# A helical minibinder against exodeoxyribonuclease III

The starting design is a 78-residue, two-helix minibinder lying against a mostly helical face of exodeoxyribonuclease III, a DNA repair enzyme, here from Alphaproteobacteria. All structures and outcomes described are computed predictions, and none comes from an experiment.

Target sequence: MAFRTGIWNVNSVKARLPHLLDWLKRDMPEIVLLQETKCTDDAFPAMELEELGYNLALHGEKSYNGVAILSKFPLEDVRRGLPGEDQFGHARYIEAVANLPGRAVRVASVYVPNGQNLDSDKFPYKLHFLERLGAHLLALLAYEEMLIVGGDYNVAPYPADVYDPARLDGNVCYHPEERARIRAILHLGFYDGFRLINPPPEGTHGGGEYTFWDYRAASFEANRGWRIDYPLLSPQAADALRDCVIVKTLRGLDKPSDHAPLLASFADAREG

Starting binder: RRRRSRSSRRAERRARRRELRIELAFLAMMIRMALDRMRRAARSGGDGDDEREVAEQLLKLLRAFAETMRELDEVEEE

In silico complex, binder last:
Amino acid sequence: MAFRTGIWNVNSVKARLPHLLDWLKRDMPEIVLLQETKCTDDAFPAMELEELGYNLALHGEKSYNGVAILSKFPLEDVRRGLPGEDQFGHARYIEAVANLPGRAVRVASVYVPNGQNLDSDKFPYKLHFLERLGAHLLALLAYEEMLIVGGDYNVAPYPADVYDPARLDGNVCYHPEERARIRAILHLGFYDGFRLINPPPEGTHGGGEYTFWDYRAASFEANRGWRIDYPLLSPQAADALRDCVIVKTLRGLDKPSDHAPLLASFADAREG
Amino acid sequence: RRRRSRSSRRAERRARRRELRIELAFLAMMIRMALDRMRRAARSGGDGDDEREVAEQLLKLLRAFAETMRELDEVEEE
Repeated sequence: MAFRTGIWNVNSVKARLPHLLDWLKRDMPEIVLLQETKCTDDAFPAMELEELGYNLALHGEKSYNGVAILSKFPLEDVRRGLPGEDQFGHARYIEAVANLPGRAVRVASVYVPNGQNLDSDKFPYKLHFLERLGAHLLALLAYEEMLIVGGDYNVAPYPADVYDPARLDGNVCYHPEERARIRAILHLGFYDGFRLINPPPEGTHGGGEYTFWDYRAASFEANRGWRIDYPLLSPQAADALRDCVIVKTLRGLDKPSDHAPLLASFADAREG
Repeated sequence: RRRRSRSSRRAERRARRRELRIELAFLAMMIRMALDRMRRAARSGGDGDDEREVAEQLLKLLRAFAETMRELDEVEEE
């Protein structure tokens, strides 16, 4: 069957629950990948989402981080954390197989560390996380599956993905070392689903489409944004991709997340 | 020590770019070979030790690939 995948850093699922429920009722995506849930699994608002028909796979922690998969179809093979992570690792990655009619789709929700600033030990930690993520994703390509890894990557891959690439070059989330690690994943077999549908325009200088705007300095009103949320796709998923849009209206609500969702649309399996 | 001309610096940049692209092609080949090993192990019912070894190899290769891409981007900035 054809299906849609939502991707959203909610910046607290409890705080955004009204916006999340309204969006899910409107667009009714079959799969939803959430980041920054900011609650433990026990505190997650499961009932409200289950009433909309979603099965849940959760990997949260108190106050910080947290990732989730919502699916209107059964979830199997749920894996929490990247390989080699223990129970004391941050809740930044969850993966599962969604069993849709006539097809199985491997999906993952990822929340890459922000990196804080260049002088912090958080920046080397971010680079190492990107390397571990890349190695895991490349290993998954060996299975030749439909794979959708949606998330907040905290990296703008292209100049078109930041509002002022000349000024921002070298800053966290638009640093050459971060871009190199994302671009390596892309070069080695993955596709950026947004850019597959929406190629970067020439000479971008603040008129682009973004997924994140700082709360401060009227950044949303001035469109001073960053595209740091996107689906990375296996070749099989990329072949089925038909559309990928940013749902900017959710960023404009009262007390919004600082991120807007994406909605990626995938065609039905080849009819046989 | 003689100062280098503008055309000599351009020639050096072009040579460095070719060198880095060759390195990327070699690393990509090694990565594809490692992925083929992983795929064969998965089909044969390989154990977790084989998959862990390939994952460690892929981590090292991916890091080298990303570092080489960063160097290439730097050379191309002029």

The binder's second helix supplies most of the interface. Its L58, L59 and L62 lie along the target's E131–A139 stretch, while F65, A66 and M69 cover R181–L188. Binder R63, R70 and D73 form salt bridges with target E131, E177 and R183, respectively. The first helix contributes I31, L35, R39 and A42.

Each mutant is made from, and compared with, the best design so far, called the incumbent. Residues named here with numbers up to 78 are the binder's, and the rest are the target's.

## L58→W and D73→K

L58 rests on target A139, and D73 pairs with R183. The double change seems to hurt predicted binding, and no reliable pose emerges. Lysine may repel R183, or tryptophan may crowd the surface, but their effects cannot be separated.

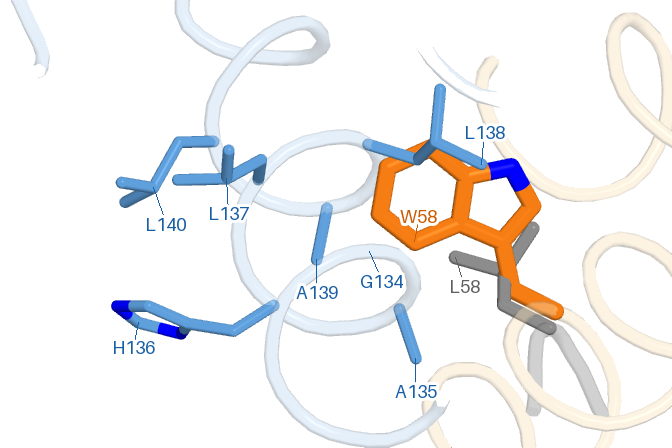
L58→W overlaid on the earlier pose, with the old side chain gray, the new one orange and target residues G134–L140 blue. Throughout, dashed lines are the polar contacts of just the one model drawn; the text follows the consensus of the predictions, so the two can differ.

## L62→K

L62 lies against target E131 and G134. Predicted affinity shows a steep decline from the incumbent, and the mutant cannot be placed with confidence. Glycine leaves a shallow hollow on a helix, which probably suits leucine better than a partly buried charge.

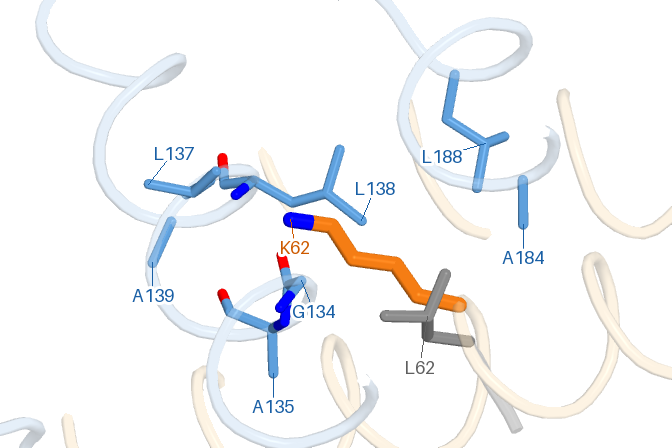
L62→K overlaid on the earlier pose, near target G134, A135 and L138.

## L59→V and E77→K

L59 touches target E131, R132 and A135, while E77 sits near the similarly charged D169. The pair is expected to improve binding and becomes the incumbent.

V59 keeps E131 and R132, and K77 only grazes D169. Elsewhere, L58 moves from A139 to A135, L35 gains A139, R39 loses its salt bridge to E144, and R63 nears the positive R181. Relief of repulsion at D169 is a plausible benefit, though neither edit is tested alone.

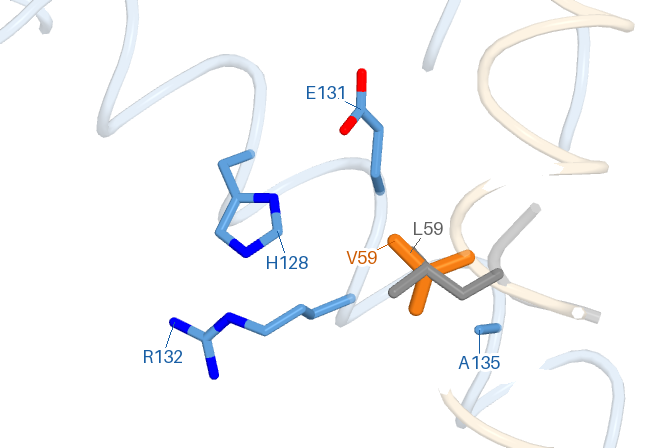
L59→V beside target H128, E131, R132 and A135.

## E67→R

E67 makes only glancing contact with target R181. The mutation leaves predicted affinity about level and is not kept. R67 rests on H187 in a different pose, a rearrangement that apparently brings no net advantage.

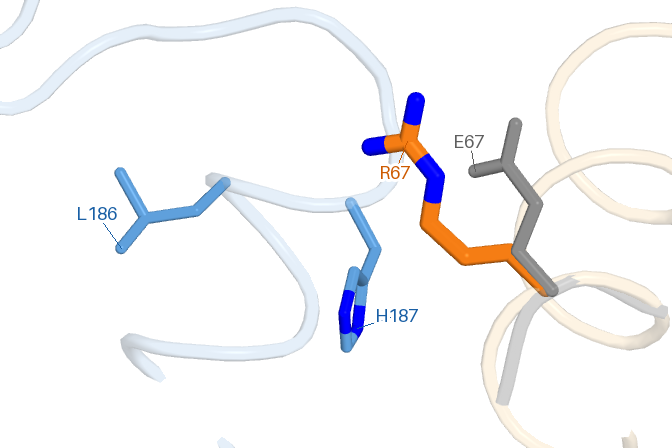
E67→R near target L186 and H187, with the old binder overlaid on the new pose.

## F65→I

Consider F65, whose ring spans target A184, H187 and L188. Isoleucine here hurts modelled binding. It retains A184 and L188 but loses H187, suggesting that the site rewards the ring's reach as well as its nonpolar character.

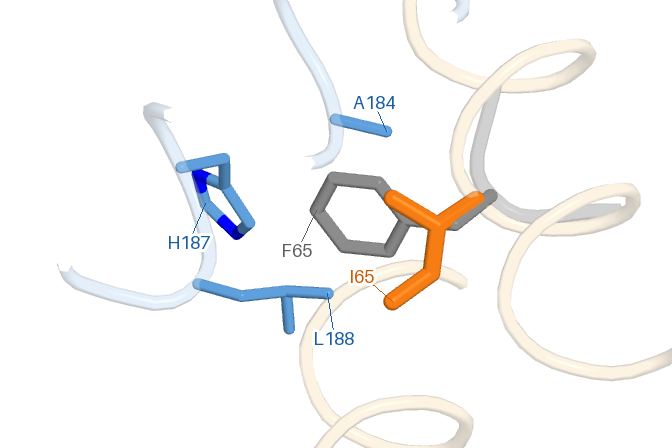
F65→I against target A184, H187 and L188.

## A66→V

In the incumbent, A66 nestles against target A180 and R181. The change seems to hurt predicted binding badly. The pose shifts, V66 has no stable partner, and L58 and V59 lose A135 and E131, respectively. There is probably room for little more than a methyl group.

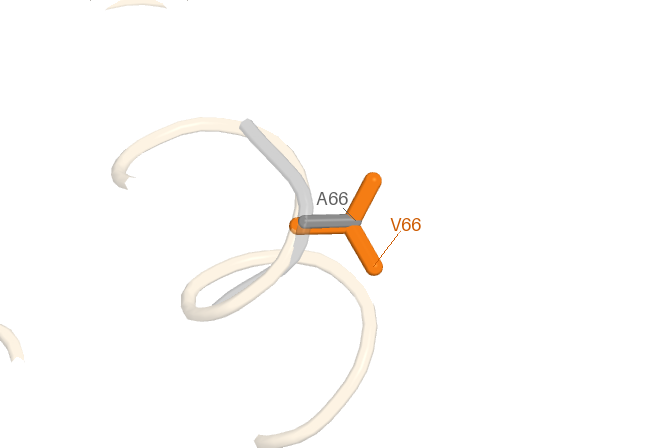
A66→V with the old binder overlaid on the new pose and no target residue close enough to draw.

## L62→N and F65→M

L62 covers target E131 and G134, and F65 covers A184, H187 and L188. Computed affinity falls far below the incumbent's, with no dependable pose. Adding polarity at one site and removing the ring at the other may both undermine the central packing.

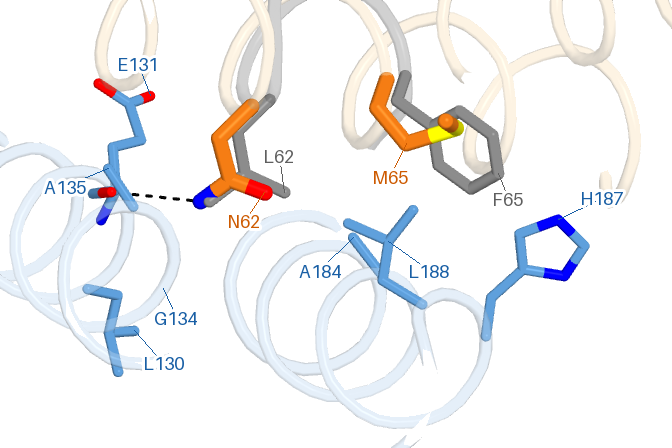
L62→N and F65→M with target E131, G134, A184, H187 and L188.

## L62→A and F65→Y

The leucine over target G134 now becomes alanine, and the ring beside H187 gains a hydroxyl. These edits are expected to weaken binding. Y65 keeps the ring's partners and R70 gains A180, but A62 merely brushes E131 and A135. Lost leucine packing is a likely cause, although the hydroxyl may also cost something.

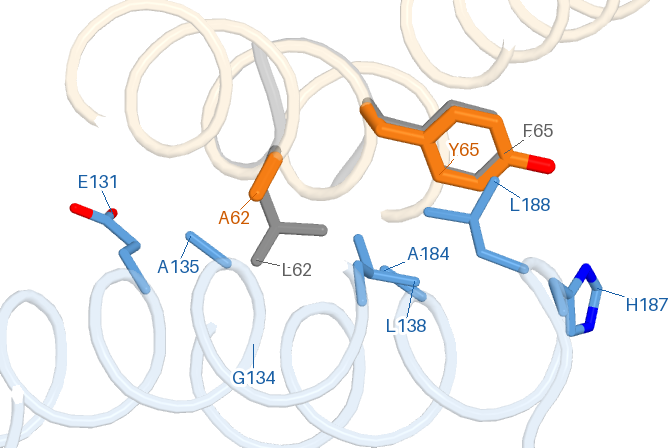
L62→A and F65→Y with target E131, G134, A135, H187 and L188.

## F65→R

Arginine replaces the ring lying on target A184, H187 and L188. The mutation severely compromises predicted affinity, leaving no trustworthy pose. This largely nonpolar patch probably cannot compensate for stripping water from a charged group.

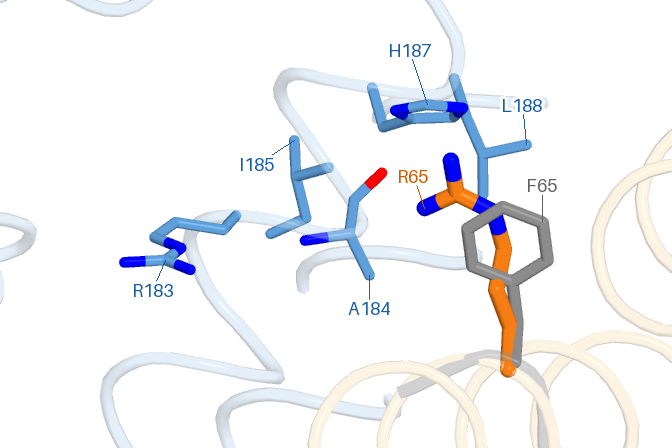
F65→R overlaid on the earlier pose, near target R183, A184, H187 and L188.

## R18→P and L62→V

Take R18, which has no lasting target contact, together with L62, which sits on E131 and G134. Proline and valine in their places hurt modelled binding. The binder adopts another pose, in which neither holds a contact. Proline may disturb the first helix, and valine may be too short to replace leucine.

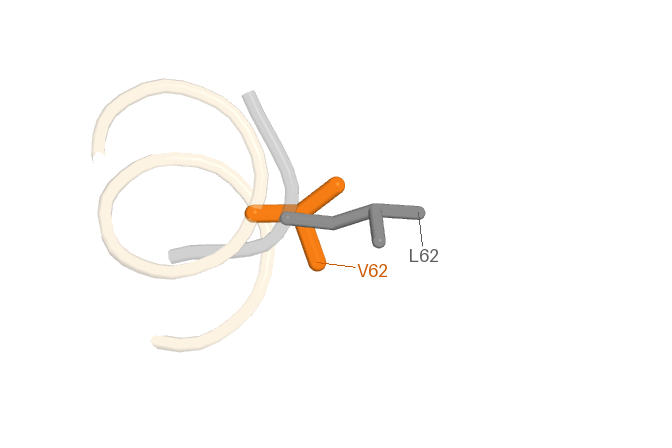
L62→V with the old binder overlaid on the new pose and no target residue within drawing range.

## M38→F and A66→F

M38 skims target A139, while A66 fits against A180 and R181. The two changes seem to hurt predicted binding greatly. The pose changes, and neither ring finds a steady partner. Crowding at position 66 would agree with the valine mutant, but F38 may contribute.

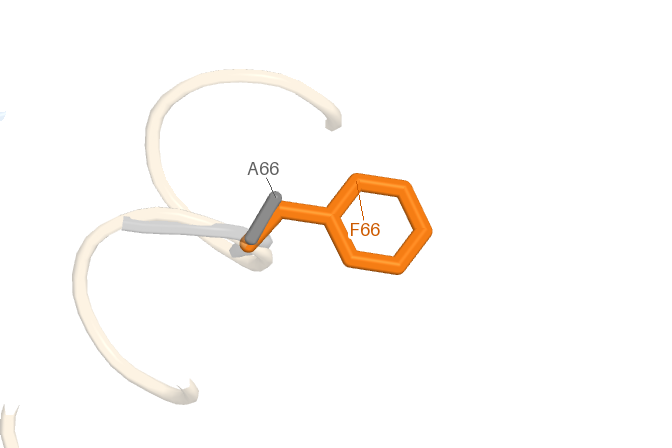
A66→F with the old binder overlaid on the new pose and no target residue near enough to show.

## R70→Y

R70 lies along target P176 and E177, forming a salt bridge with the latter. Predicted affinity drops sharply from the incumbent's, and the binder's placement becomes uncertain. Neutral tyrosine cannot reproduce the charge pair, which likely anchors this end of the helix.

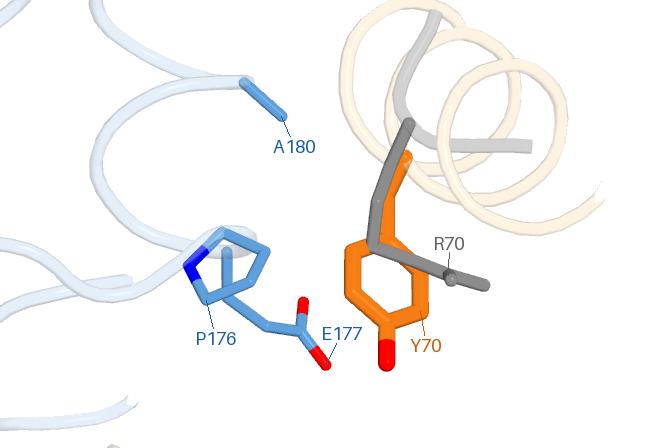
R70→Y beside target P176, E177 and A180.

## L62→N

This time asparagine alone replaces the leucine on target E131 and G134. It is expected to weaken binding greatly. N62 hydrogen-bonds to the E131 backbone, while V59 loses E131 and A66 loses A180. The new bond apparently cannot repay the lost nonpolar packing, and this edit could suffice to explain the earlier result with F65→M.

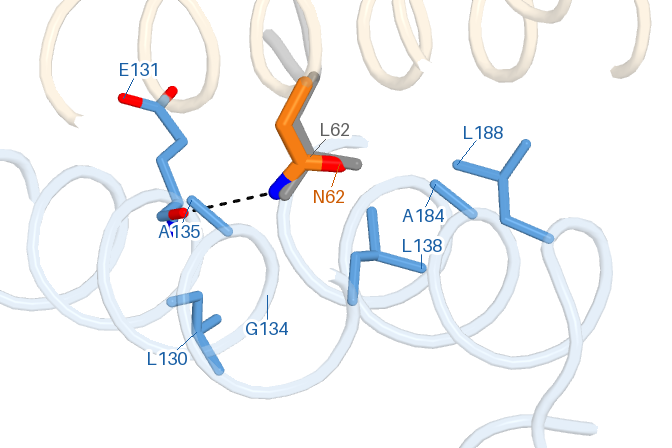
L62→N among target L130, E131, G134, A135 and L138.

## M38→Q

M38 has only marginal contact with target A139. The mutation boosts predicted affinity and is carried forward. Q38 touches A139 just as lightly, so the contacts do not explain the gain.

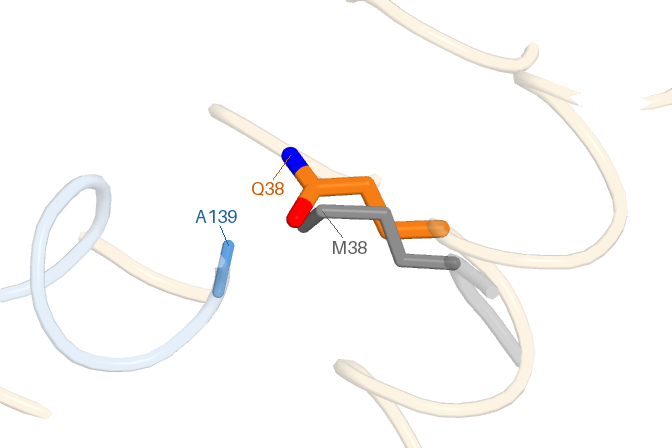
M38→Q beside target A139.

## M69→V

Now consider M69, which rests on target R183, A184 and H187. Valine makes little difference to modelled binding and is not adopted. V69 touches A180 and H187, while A66 loses A180. The exchanged contacts may roughly balance.

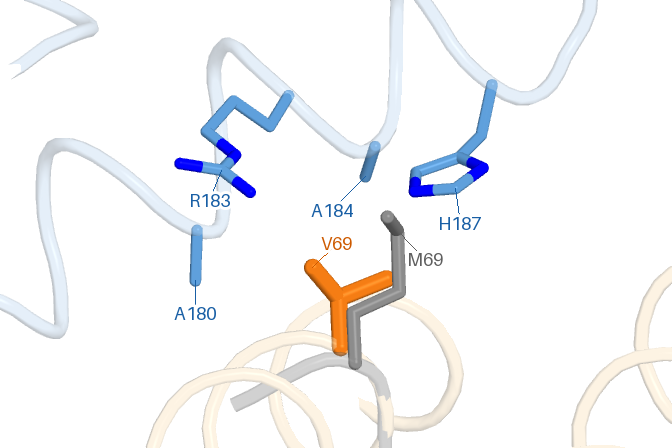
M69→V with target A180, R183, A184 and H187.

## A55→F

A55, on the second helix, makes no sustained contact with the target. The change seems to help predicted binding, and this mutant becomes the incumbent. F55 reaches target P83, R132, A135 and H136. The ring probably extends the interface over a patch that alanine is too short to cover.

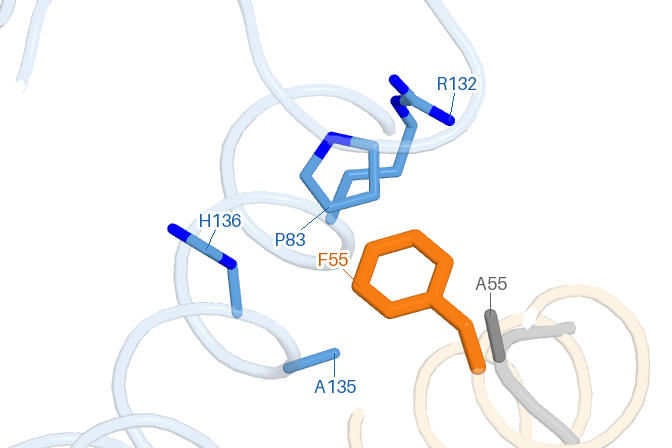
A55→F against target P83, R132, A135 and H136.

## R10→K

R10, on the first helix, has no regular partner on the target. Predicted affinity shows no real departure from the incumbent, which is retained. K10 also makes no stable contact, consistent with a charge-preserving swap outside the interface.

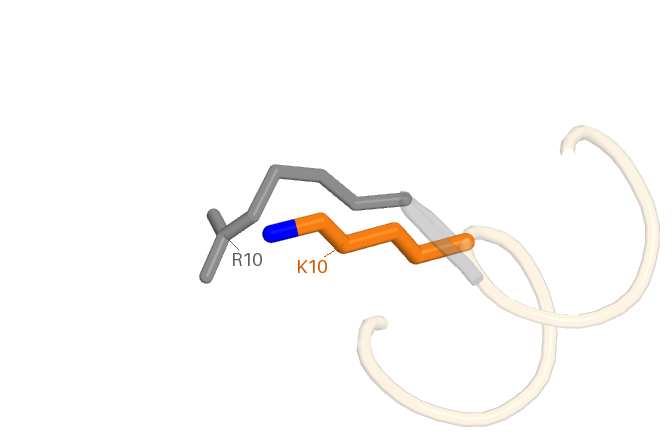
R10→K, with no target residue close enough to draw.

## The final design: M38→Q, A55→F, L59→V and E77→K

The best design carries these four edits. It is predicted to bind far better than the start, and its interface is modelled with confidence.

Final binder: RRRRSRSSRRAERRARRRELRIELAFLAMMIRMALDRQRRAARSGGDGDDEREVFEQLVKLLRAFAETMRELDEVEKE

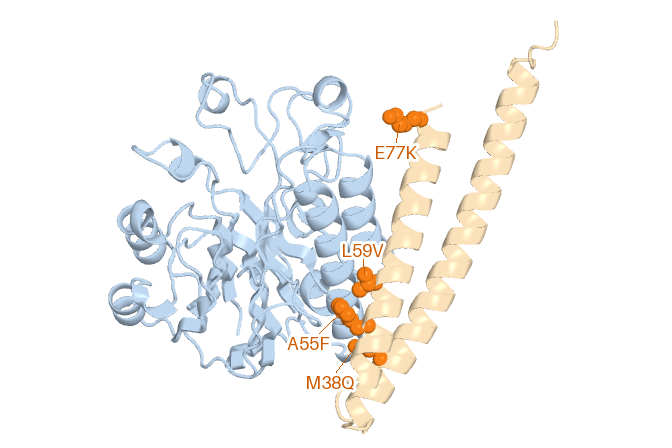
The final complex, with the target pale blue, the binder pale orange and side chains that differ from the start as orange spheres.

## What this target wants

The predictions favor a closely fitted nonpolar stripe on the binder's second helix: leucine at 62 over target G134, phenylalanine at 65 across A184, H187 and L188, and a small alanine at 66 against A180 and R181. Phenylalanine at 55 extends the stripe toward P83 and H136, while position 69 accepts methionine or valine.

Around the stripe, they favor complementary charges, particularly R70 opposite target E177. The R63–E131 and D73–R183 bridges persist, though neither is tested in isolation. Valine at 59 and lysine at 77 are favored as a pair, and glutamine at 38 is favored for unclear reasons.

The predictions argue against polar, charged and probably shorter side chains at 62, loss of the ring at 65, added bulk at 66, and giving up the salt bridge at 70.